User: My target is a bacterial formaldehyde-activating enzyme: MHIGESFVGSGPNAAHINVLIGPRNGPVGLSLANSLAAPRLGYIPFMTCLQPNVPVKPATLFVAKADLRGETHETMTWGPAQAGVAKGVQECLLDGTLPPEAENDWAVVAAVWVSWGADNARQVFANNLQATREAIQRAMANLPTLQQVTQACAQPSNPFFDSAA
My starting minibinder: GKTTRYKYERKYYKDGKISYIYSAEIDIYDDGDSLLIIMTQSYYKKDGDYYNSKNIVYFKKDPDSDLAELIDYESYNYYKKR

The two are predicted to dock like this:
Amino acid sequence: MHIGESFVGSGPNAAHINVLIGPRNGPVGLSLANSLAAPRLGYIPFMTCLQPNVPVKPATLFVAKADLRGETHETMTWGPAQAGVAKGVQECLLDGTLPPEAENDWAVVAAVWVSWGADNARQVFANNLQATREAIQRAMANLPTLQQVTQACAQPSNPFFDSAA
Amino acid sequence: GKTTRYKYERKYYKDGKISYIYSAEIDIYDDGDSLLIIMTQSYYKKDGDYYNSKNIVYFKKDPDSDLAELIDYESYNYYKKR
């Protein structure tokens, strides 16, 4: 099982993607089953599509990390965020980041954050596309390295908190 | 076997009238050896746009471990634009 993360952009149209990647008959398959069998009130994980009736390959479960909150947030999640994730996964299969057997023998669980304040569909699409690709690339390359995490441990930070301040 | 059903509905209002409805239904059939999950979701906008999706997901359960294998899935989508 491969695990990756990426955070792209800033403000309400930023993307934060976590991915679990691997064979359908391993821990990733169990993760899909558990996510679908214990849904949260107010939303359901769904199988990610490039277009209506054209699911992405490998099979990708989209799991929203934020509760659905009104028409705009739901539209941003189902529309540009899904499209970005779908395209990102598909490009990683086509460019060899994912091995050829992943098409039919692997699955992806994508945990996707869409801000309640999201207001720019093109930025949400582009940020989720880039974040999905980076998360998959890092997952397949086993990044970050121990050296990188040891350096980062000195001063943890994110858009909401800076331990150096 | 165990059968579980979840139903969700959310209504959003604008000017005292319904402007958007989201609904979902999830049926889970667990017979110990397999897991079948059927998910239907829809949303309807006041201006007549309608989206519906149905996902049918099949897992084989391993009786000797806690693992589940994704065997197959089917995804059906319907969109009506006014």
């Amino acid at each position: 099982m491969h695990i990756g993360e990426s955070f792209v952009g800033s403000g309400p149209n930023a993307a934060h993607i976590n991915v679990l990647i691997g064979p359908r008959n391993g821990p990733v398959g169990l993760s899909l089953a558990n996510s679908l069998a214990a849904p949260r009130l107010g939303y359901i994980p769904f199988m990610t599509c490039l277009q209506p009736n054209v699911p992405v390959k490998p099979a990708t479960l989209f799991v929203a990390k934020a509760d659905l909150r009104g028409e705009t947030h739901e539209t941003m999640t189902w529309g540009p965020a899904q499209a970005g994730v779908a395209k990102g996964v598909q490009e990683c299969l086509l460019d060899g980041t994912l091995p050829p057997e992943a098409e039919n023998d692997w699955a992806v669980v994508a945990a996707v954050w869409v801000s309640w304040g999201a207001d720019n569909a093109r930025q949400v699409f582009a940020n989720n596309l880039q974040a999905t690709r980076e998360a998959i690339q890092r997952a397949m390359a086993n990044l970050p390295t121990l050296q990188q995490v040891t350096q980062a441990c000195a001063q943890p930070s994110n858009p909401f908190f800076d331990s150096a301040a | 076997g165990k059968t579980t059903r979840y139903k969700y509905e959310r209504k959003y209002y604008k000017d005292g009238k319904i402007s958007y409805i989201y609904s979902a239904e999830i049926d889970i059939y667990d017979d110990g050896d397999s897991l079948l999950i059927i998910m239907t979701q829809s949303y309807y906008k006041k201006d007549g746009d309608y989206y519906n999706s149905k996902n049918i997901v099949y897992f084989k359960k391993d009786p000797d471990s806690d693992l589940a294998e994704l065997i197959d899935y089917e995804s059906y989508n319907y969109y009506k634009k006014r």
How does it sit?

Advisor: All structures and binding outcomes here are predictions from modeled complexes, not measurements. The binder lays a five-stranded sheet against target helices and loops. Its Ile37, Met39, Val57 and Phe59 gather around target Leu36, its Tyr73 covers target Met47 and Pro55, and other tyrosines meet target Glu74 and Trp78.

User: Does Arg10→Glu/Tyr22→Lys/Asn77→Gln in the binder undermine what it already does well?

Advisor: No, it is predicted to build on it, and becomes the parent sequence for subsequent variants. On strand 2, Lys22 trades packing on target Trp78 for a salt bridge with Glu74. On strand 5, the longer Gln77 exchanges target Pro52 and Asn53 for hydrogen bonds to Gln82 and the Met47 backbone. Glu10 packs against target Leu41. No substitution can take sole credit.

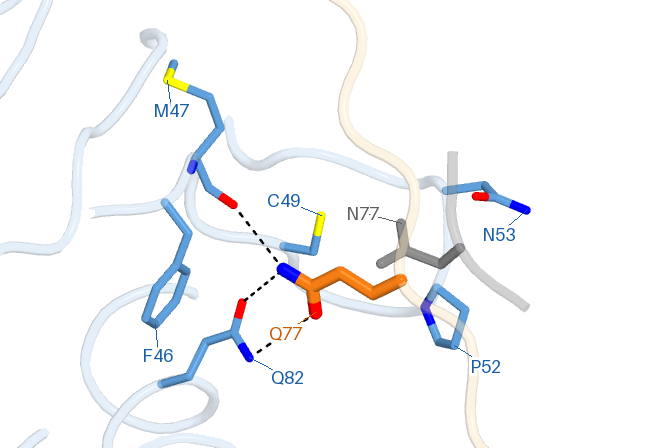
Asn77→Gln near target Met47, Cys49 and Gln82, with the old side chain gray, the new orange and target residues blue. In every panel, a dashed line is a polar contact in that particular model; a bond that most other predictions lack is treated as absent in the text.

User: With Tyr6→Trp/Glu10→Gln/Tyr76→Thr, does the binder become less sticky?

Advisor: Yes, far less in the prediction. In the parent, strand 1's Tyr6 and Glu10 rest on target Pro39 and Leu41, while Tyr76 grazes Asn53. Tryptophan may be too bulky there, but the variant has no reliable placement to inspect.

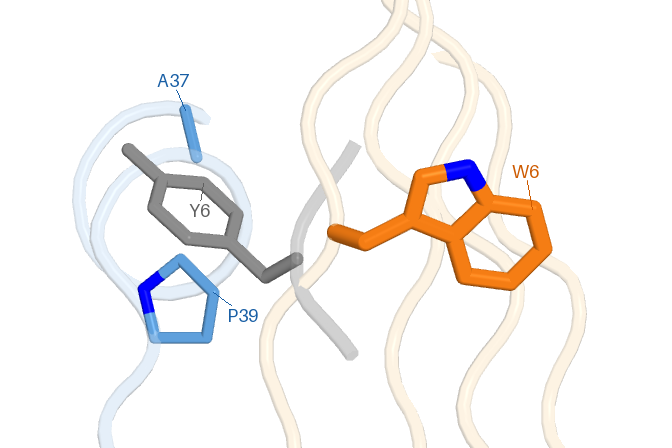
Tyr6→Trp on the parent's pose, beside target Ala37 and Pro39.

User: Suppose Leu35→Met/Tyr43→Trp/Leu70→Gln were present. Would it be a poorer binder?

Advisor: Yes, a much poorer one is predicted, with no dependable pose. The parent's Leu35 skims target Ala33, Tyr43 packs on Glu74, and Leu70 lies against Arg24. Glutamine could keep Leu70's backbone hydrogen bond there, but might pack less well.

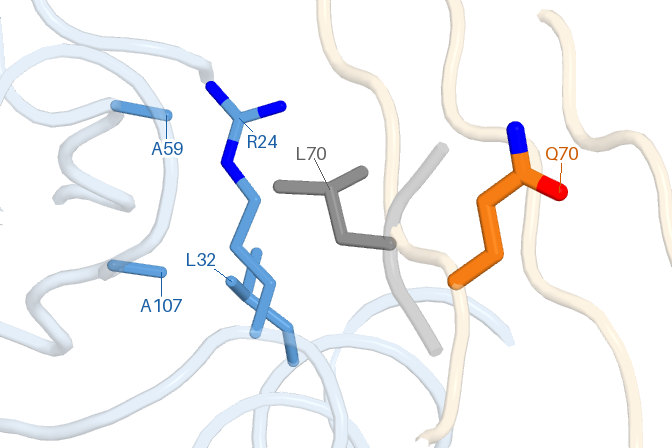
Leu70→Gln on the parent's pose, near target Arg24, Leu32 and Ala59.

User: Would Tyr8→Met/Gln41→Val/Val57→Ile lose grip on the target?

Advisor: No, its modeled grip stays about the same, so the parent stays. Met8 still covers target Leu41, and Ile57 keeps target Leu36 and Met47. Val41 retains target Ile44 but loses Trp78 and a hydrogen bond to the Pro45 backbone. New contacts from binder Tyr50 may compensate.

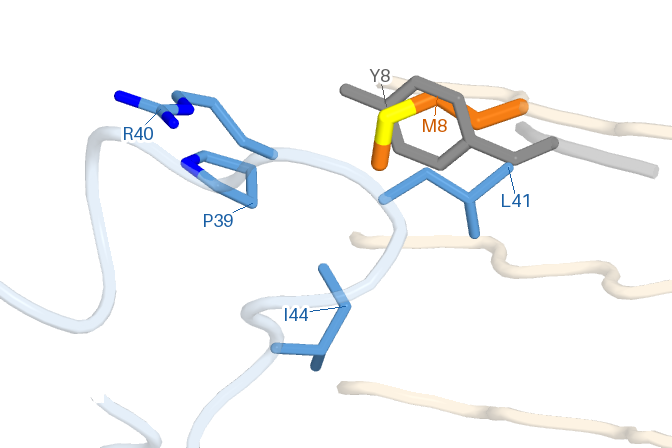
Tyr8→Met beside target Pro39, Arg40, Leu41 and Ile44.

User: If Gln77→Trp were the only difference, would binding remain the same?

Advisor: No, predicted binding decreases. The ring packs on target Cys49, Pro52 and Gln82, but the hydrogen bonds to Met47 and Gln82 disappear. This site seems to value polar partners over bulk.

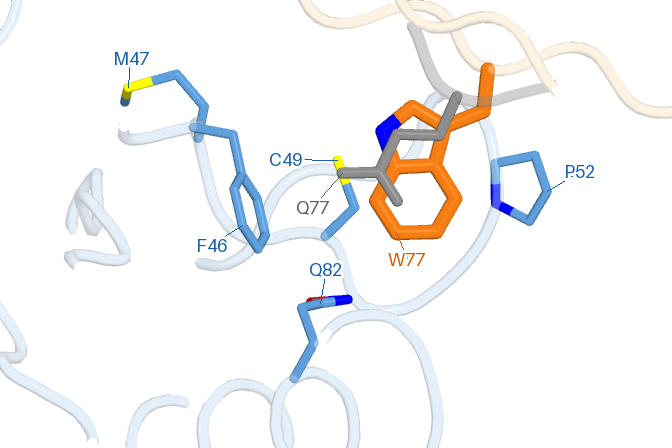
Gln77→Trp near target Met47, Cys49, Pro52 and Gln82.

User: Does Met39→Gln/Tyr43→Phe/Gln77→Asn undermine the parent sequence?

Advisor: Yes, severely, and the prediction settles on no clear pose. Met39, on strand 3, normally contacts target Leu36, Ile44 and Pro45, a greasy patch that probably suits glutamine poorly. The variant also removes Tyr43's hydroxyl and shortens residue 77, so the cause is uncertain.

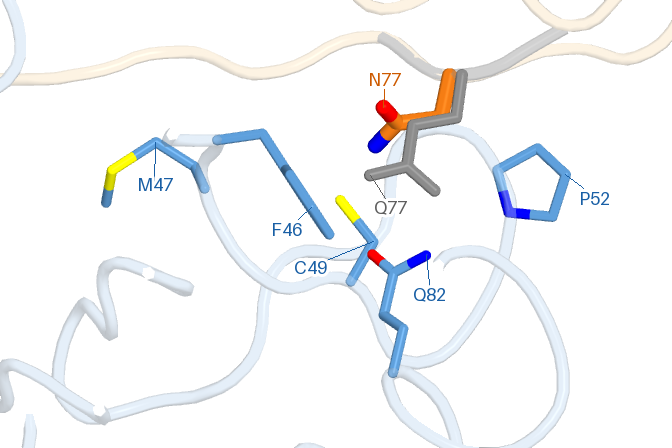
Gln77→Asn near target Met47, Cys49 and Gln82.

User: Is Glu10→Tyr/Tyr43→Arg/Tyr76→Gln less sticky?

Advisor: Yes, it is expected to be far less sticky. Arginine might seem a natural partner for target Glu74, where Tyr43 packs, but no trustworthy pose emerges. The contacts cannot separate its effect from the changes beside target Leu41 and Asn53.

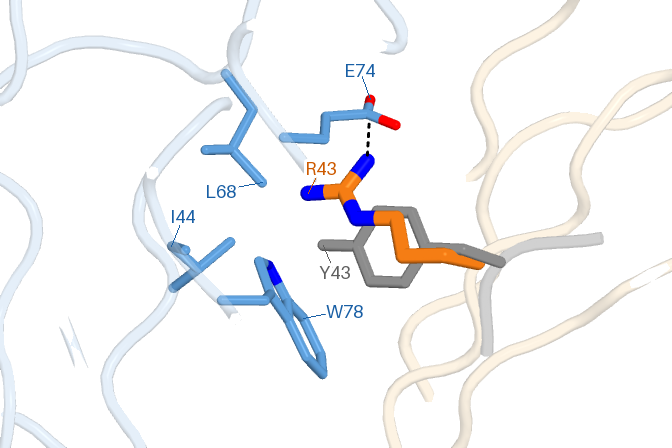
Tyr43→Arg near target Leu68, Glu74 and Trp78.

User: Suppose Leu67→Tyr were present. Would it bind more poorly?

Advisor: No, it is predicted to bind better, and becomes the parent sequence. This loop residue moves from target Leu30 to Asn25, while binder Ala68 takes over Leu30 and Leu35 settles against target Ala33. A ring with a polar tip plausibly suits this loop edge.

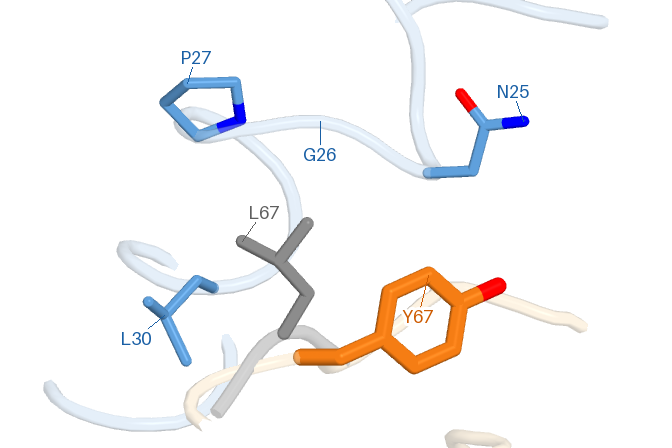
Leu67→Tyr near target Asn25, Gly26 and Leu30.

User: Would Asn55→Ser loosen the grip?

Advisor: Yes, the predicted grip loosens drastically, leaving no convincing pose. On strand 4, Asn55 packs against target Phe46 and Met47 and hydrogen-bonds to the latter's backbone. Serine is probably too short to do both jobs.

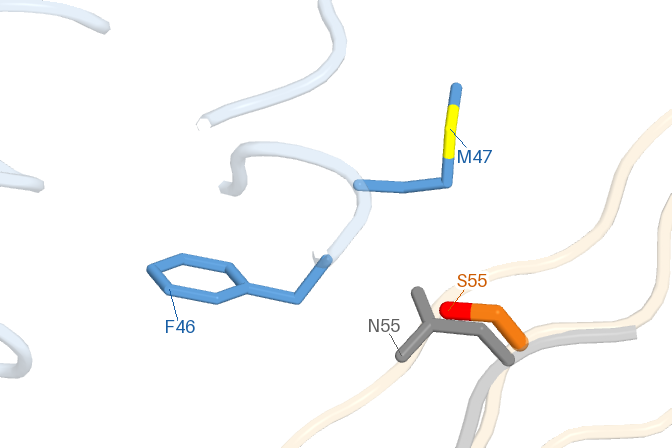
Asn55→Ser beside target Phe46 and Met47.

User: With only Lys22→His, would binding remain the same?

Advisor: No, computed binding falls sharply. Lysine forms a salt bridge with target Glu74 and a hydrogen bond to the Leu68 backbone. Histidine, shorter and mostly uncharged, only brushes them, suggesting that reach and charge matter.

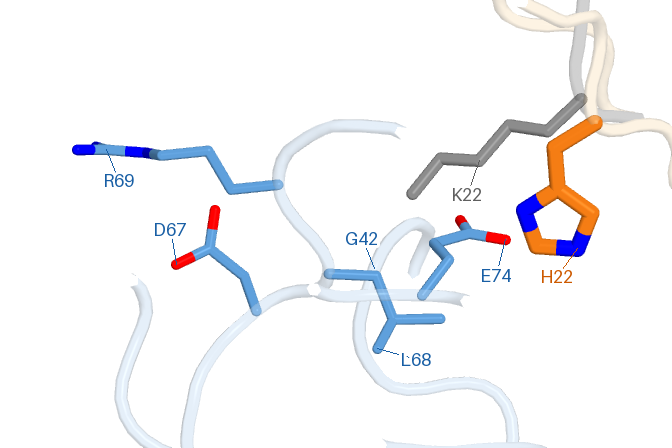
Lys22→His near target Leu68 and Glu74.

User: Does Ile28→Val/Lys46→Val/Tyr51→Phe undermine the parent?

Advisor: Yes, heavily, by prediction. Shortening Ile28 on strand 2 forfeits target Ala37, and binder Tyr20 and Lys22 lose hydrogen bonds to the target's backbone. Phe51 gains packing on target Trp78, while loop residue 46 has no lasting contact either way.

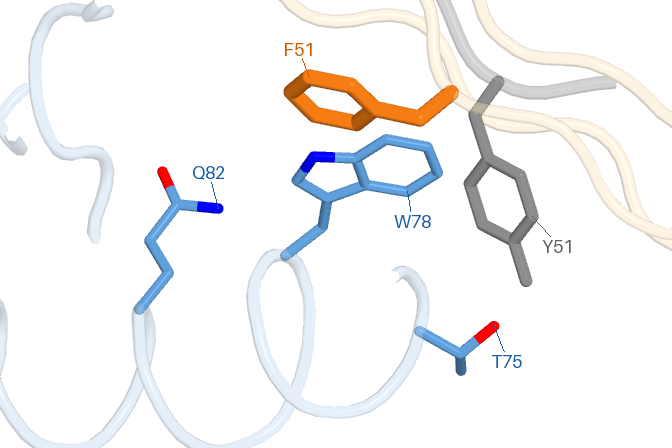
Tyr51→Phe near target Thr75, Trp78 and Gln82.

User: Does Tyr8→Phe/Tyr51→Phe/Ser75→Ala make it less sticky?

Advisor: No, it is predicted to be stickier, and becomes the parent sequence. Phe8 exchanges a hydrogen bond to target Pro39 for packing there, keeping Leu41 and Ile44. Ala75 gives up a hydrogen bond to target Met47, but binder Tyr20 and Tyr43 gain bonds to target Glu74 and Trp78. Phe51 again packs on Trp78, so it alone is unlikely to explain the previous variant's loss.

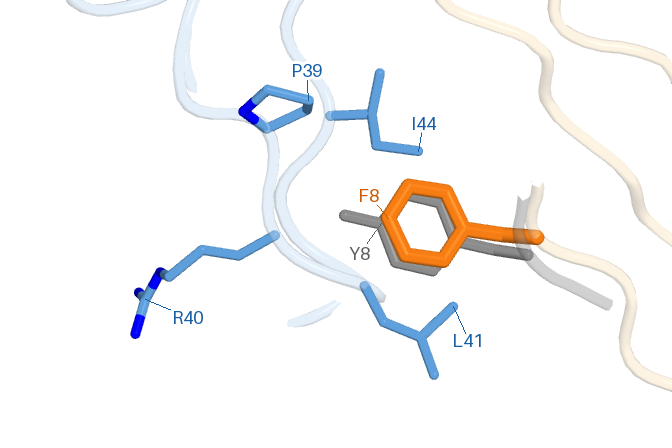
Tyr8→Phe beside target Pro39, Leu41 and Ile44.

User: Suppose Leu35→Ile/Ile37→Val/Gln77→Asn were present. Would it be a poorer binder?

Advisor: Yes, far poorer in the model. On strand 3, Ile35 drifts from target Ala33, and Val37 keeps Leu36 but loses Ala37. Asn77 still hydrogen-bonds to target Gln82, so thinner hydrophobic packing may be the larger problem.

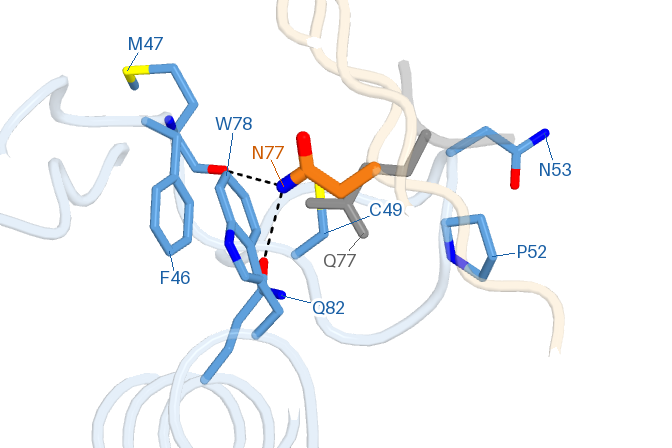
Gln77→Asn near target Met47, Pro52 and Gln82.

User: Would Glu69→Gln/Ile71→Asn/Gln77→Glu lose grip?

Advisor: Yes, its predicted grip loosens greatly. The pose shifts and these strand 5 positions all disengage, abandoning target Asn25, Arg24 and the region around Gln82. Glutamate's side chain cannot donate hydrogen bonds as glutamine's does, which may contribute.

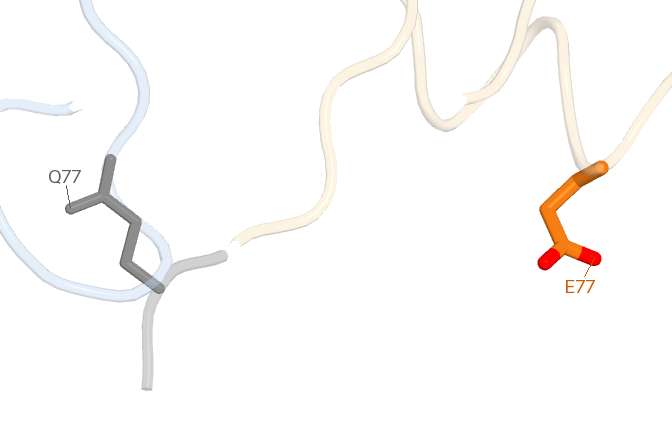
Gln77→Glu with the parent laid onto the variant's pose, and no target residue near enough to draw.

User: If Ala24→Ile were the only difference, would binding remain the same?

Advisor: No, it is predicted to decrease. This strand 2 residue goes from grazing target Ile44 to packing on it, but binder Phe8 loses Ile44 and Glu10 loses target Leu41. The extra bulk seems to displace its neighbors.

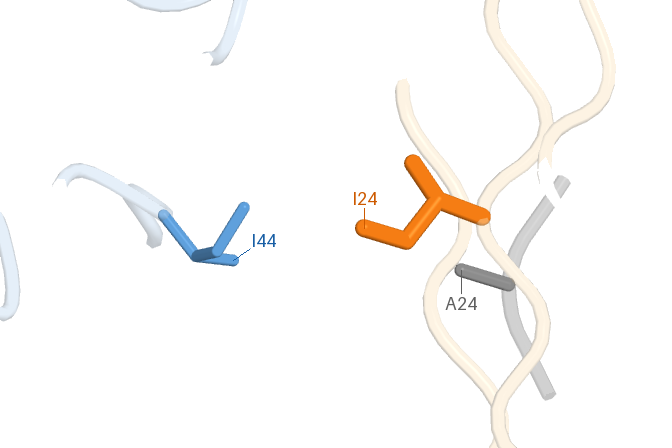
Ala24→Ile beside target Ile44.

User: Does Phe59→Asp/Leu70→Met/Gln77→Arg undermine the parent?

Advisor: Yes, the predicted damage is large, with no credible pose. Phe59 on strand 4 covers target Leu32, Ala33 and Leu36, where burying a charge is probably costly. The substitutions facing target Arg24 and Gln82 may also contribute.

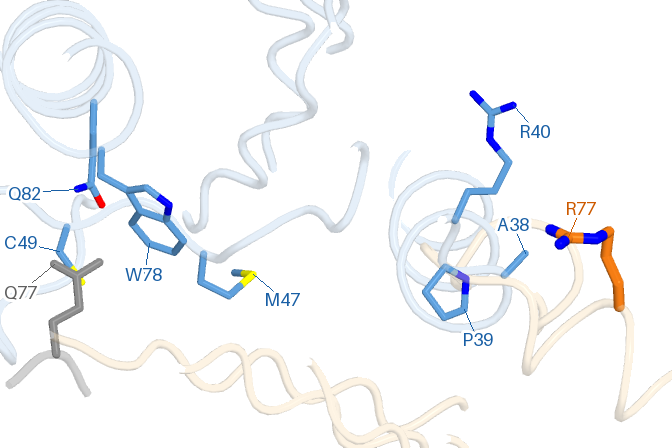
Gln77→Arg on the parent's pose, near target Met47, Cys49, Trp78 and Gln82.

User: Which design is best overall, and what does this target want?

Advisor: The best carries Tyr8→Phe/Arg10→Glu/Tyr22→Lys/Tyr51→Phe/Leu67→Tyr/Ser75→Ala/Asn77→Gln. It is predicted to bind far better than the start, with a confidently modeled interface.

Its sequence: GKTTRYKFEEKYYKDGKISYIKSAEIDIYDDGDSLLIIMTQSYYKKDGDYFNSKNIVYFKKDPDSDYAELIDYEAYQYYKKR

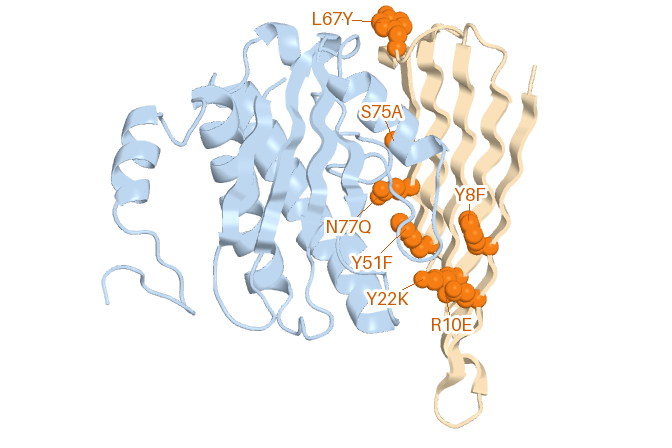
The final complex, with the target pale blue, the binder pale orange and side chains that differ from the start as orange spheres.

The predictions favor hydrophobic binder residues at 28, 37, 39, 57 and 59 over the target helix bearing Leu36. They favor aromatics at 8 by target Pro39, at 43 and 51 by Trp78, at 67 by Asn25 and at 73 by Met47, though many of these positions are never varied alone.

Single substitutions most clearly support the polar anchors: a long, positive Lys22 for target Glu74, Asn55 for the Met47 backbone, and Gln77 for Gln82. Avoid shortening residues 22 and 55 or adding bulk at 24 and 77, and be wary of trimming the hydrophobic patch or making it polar.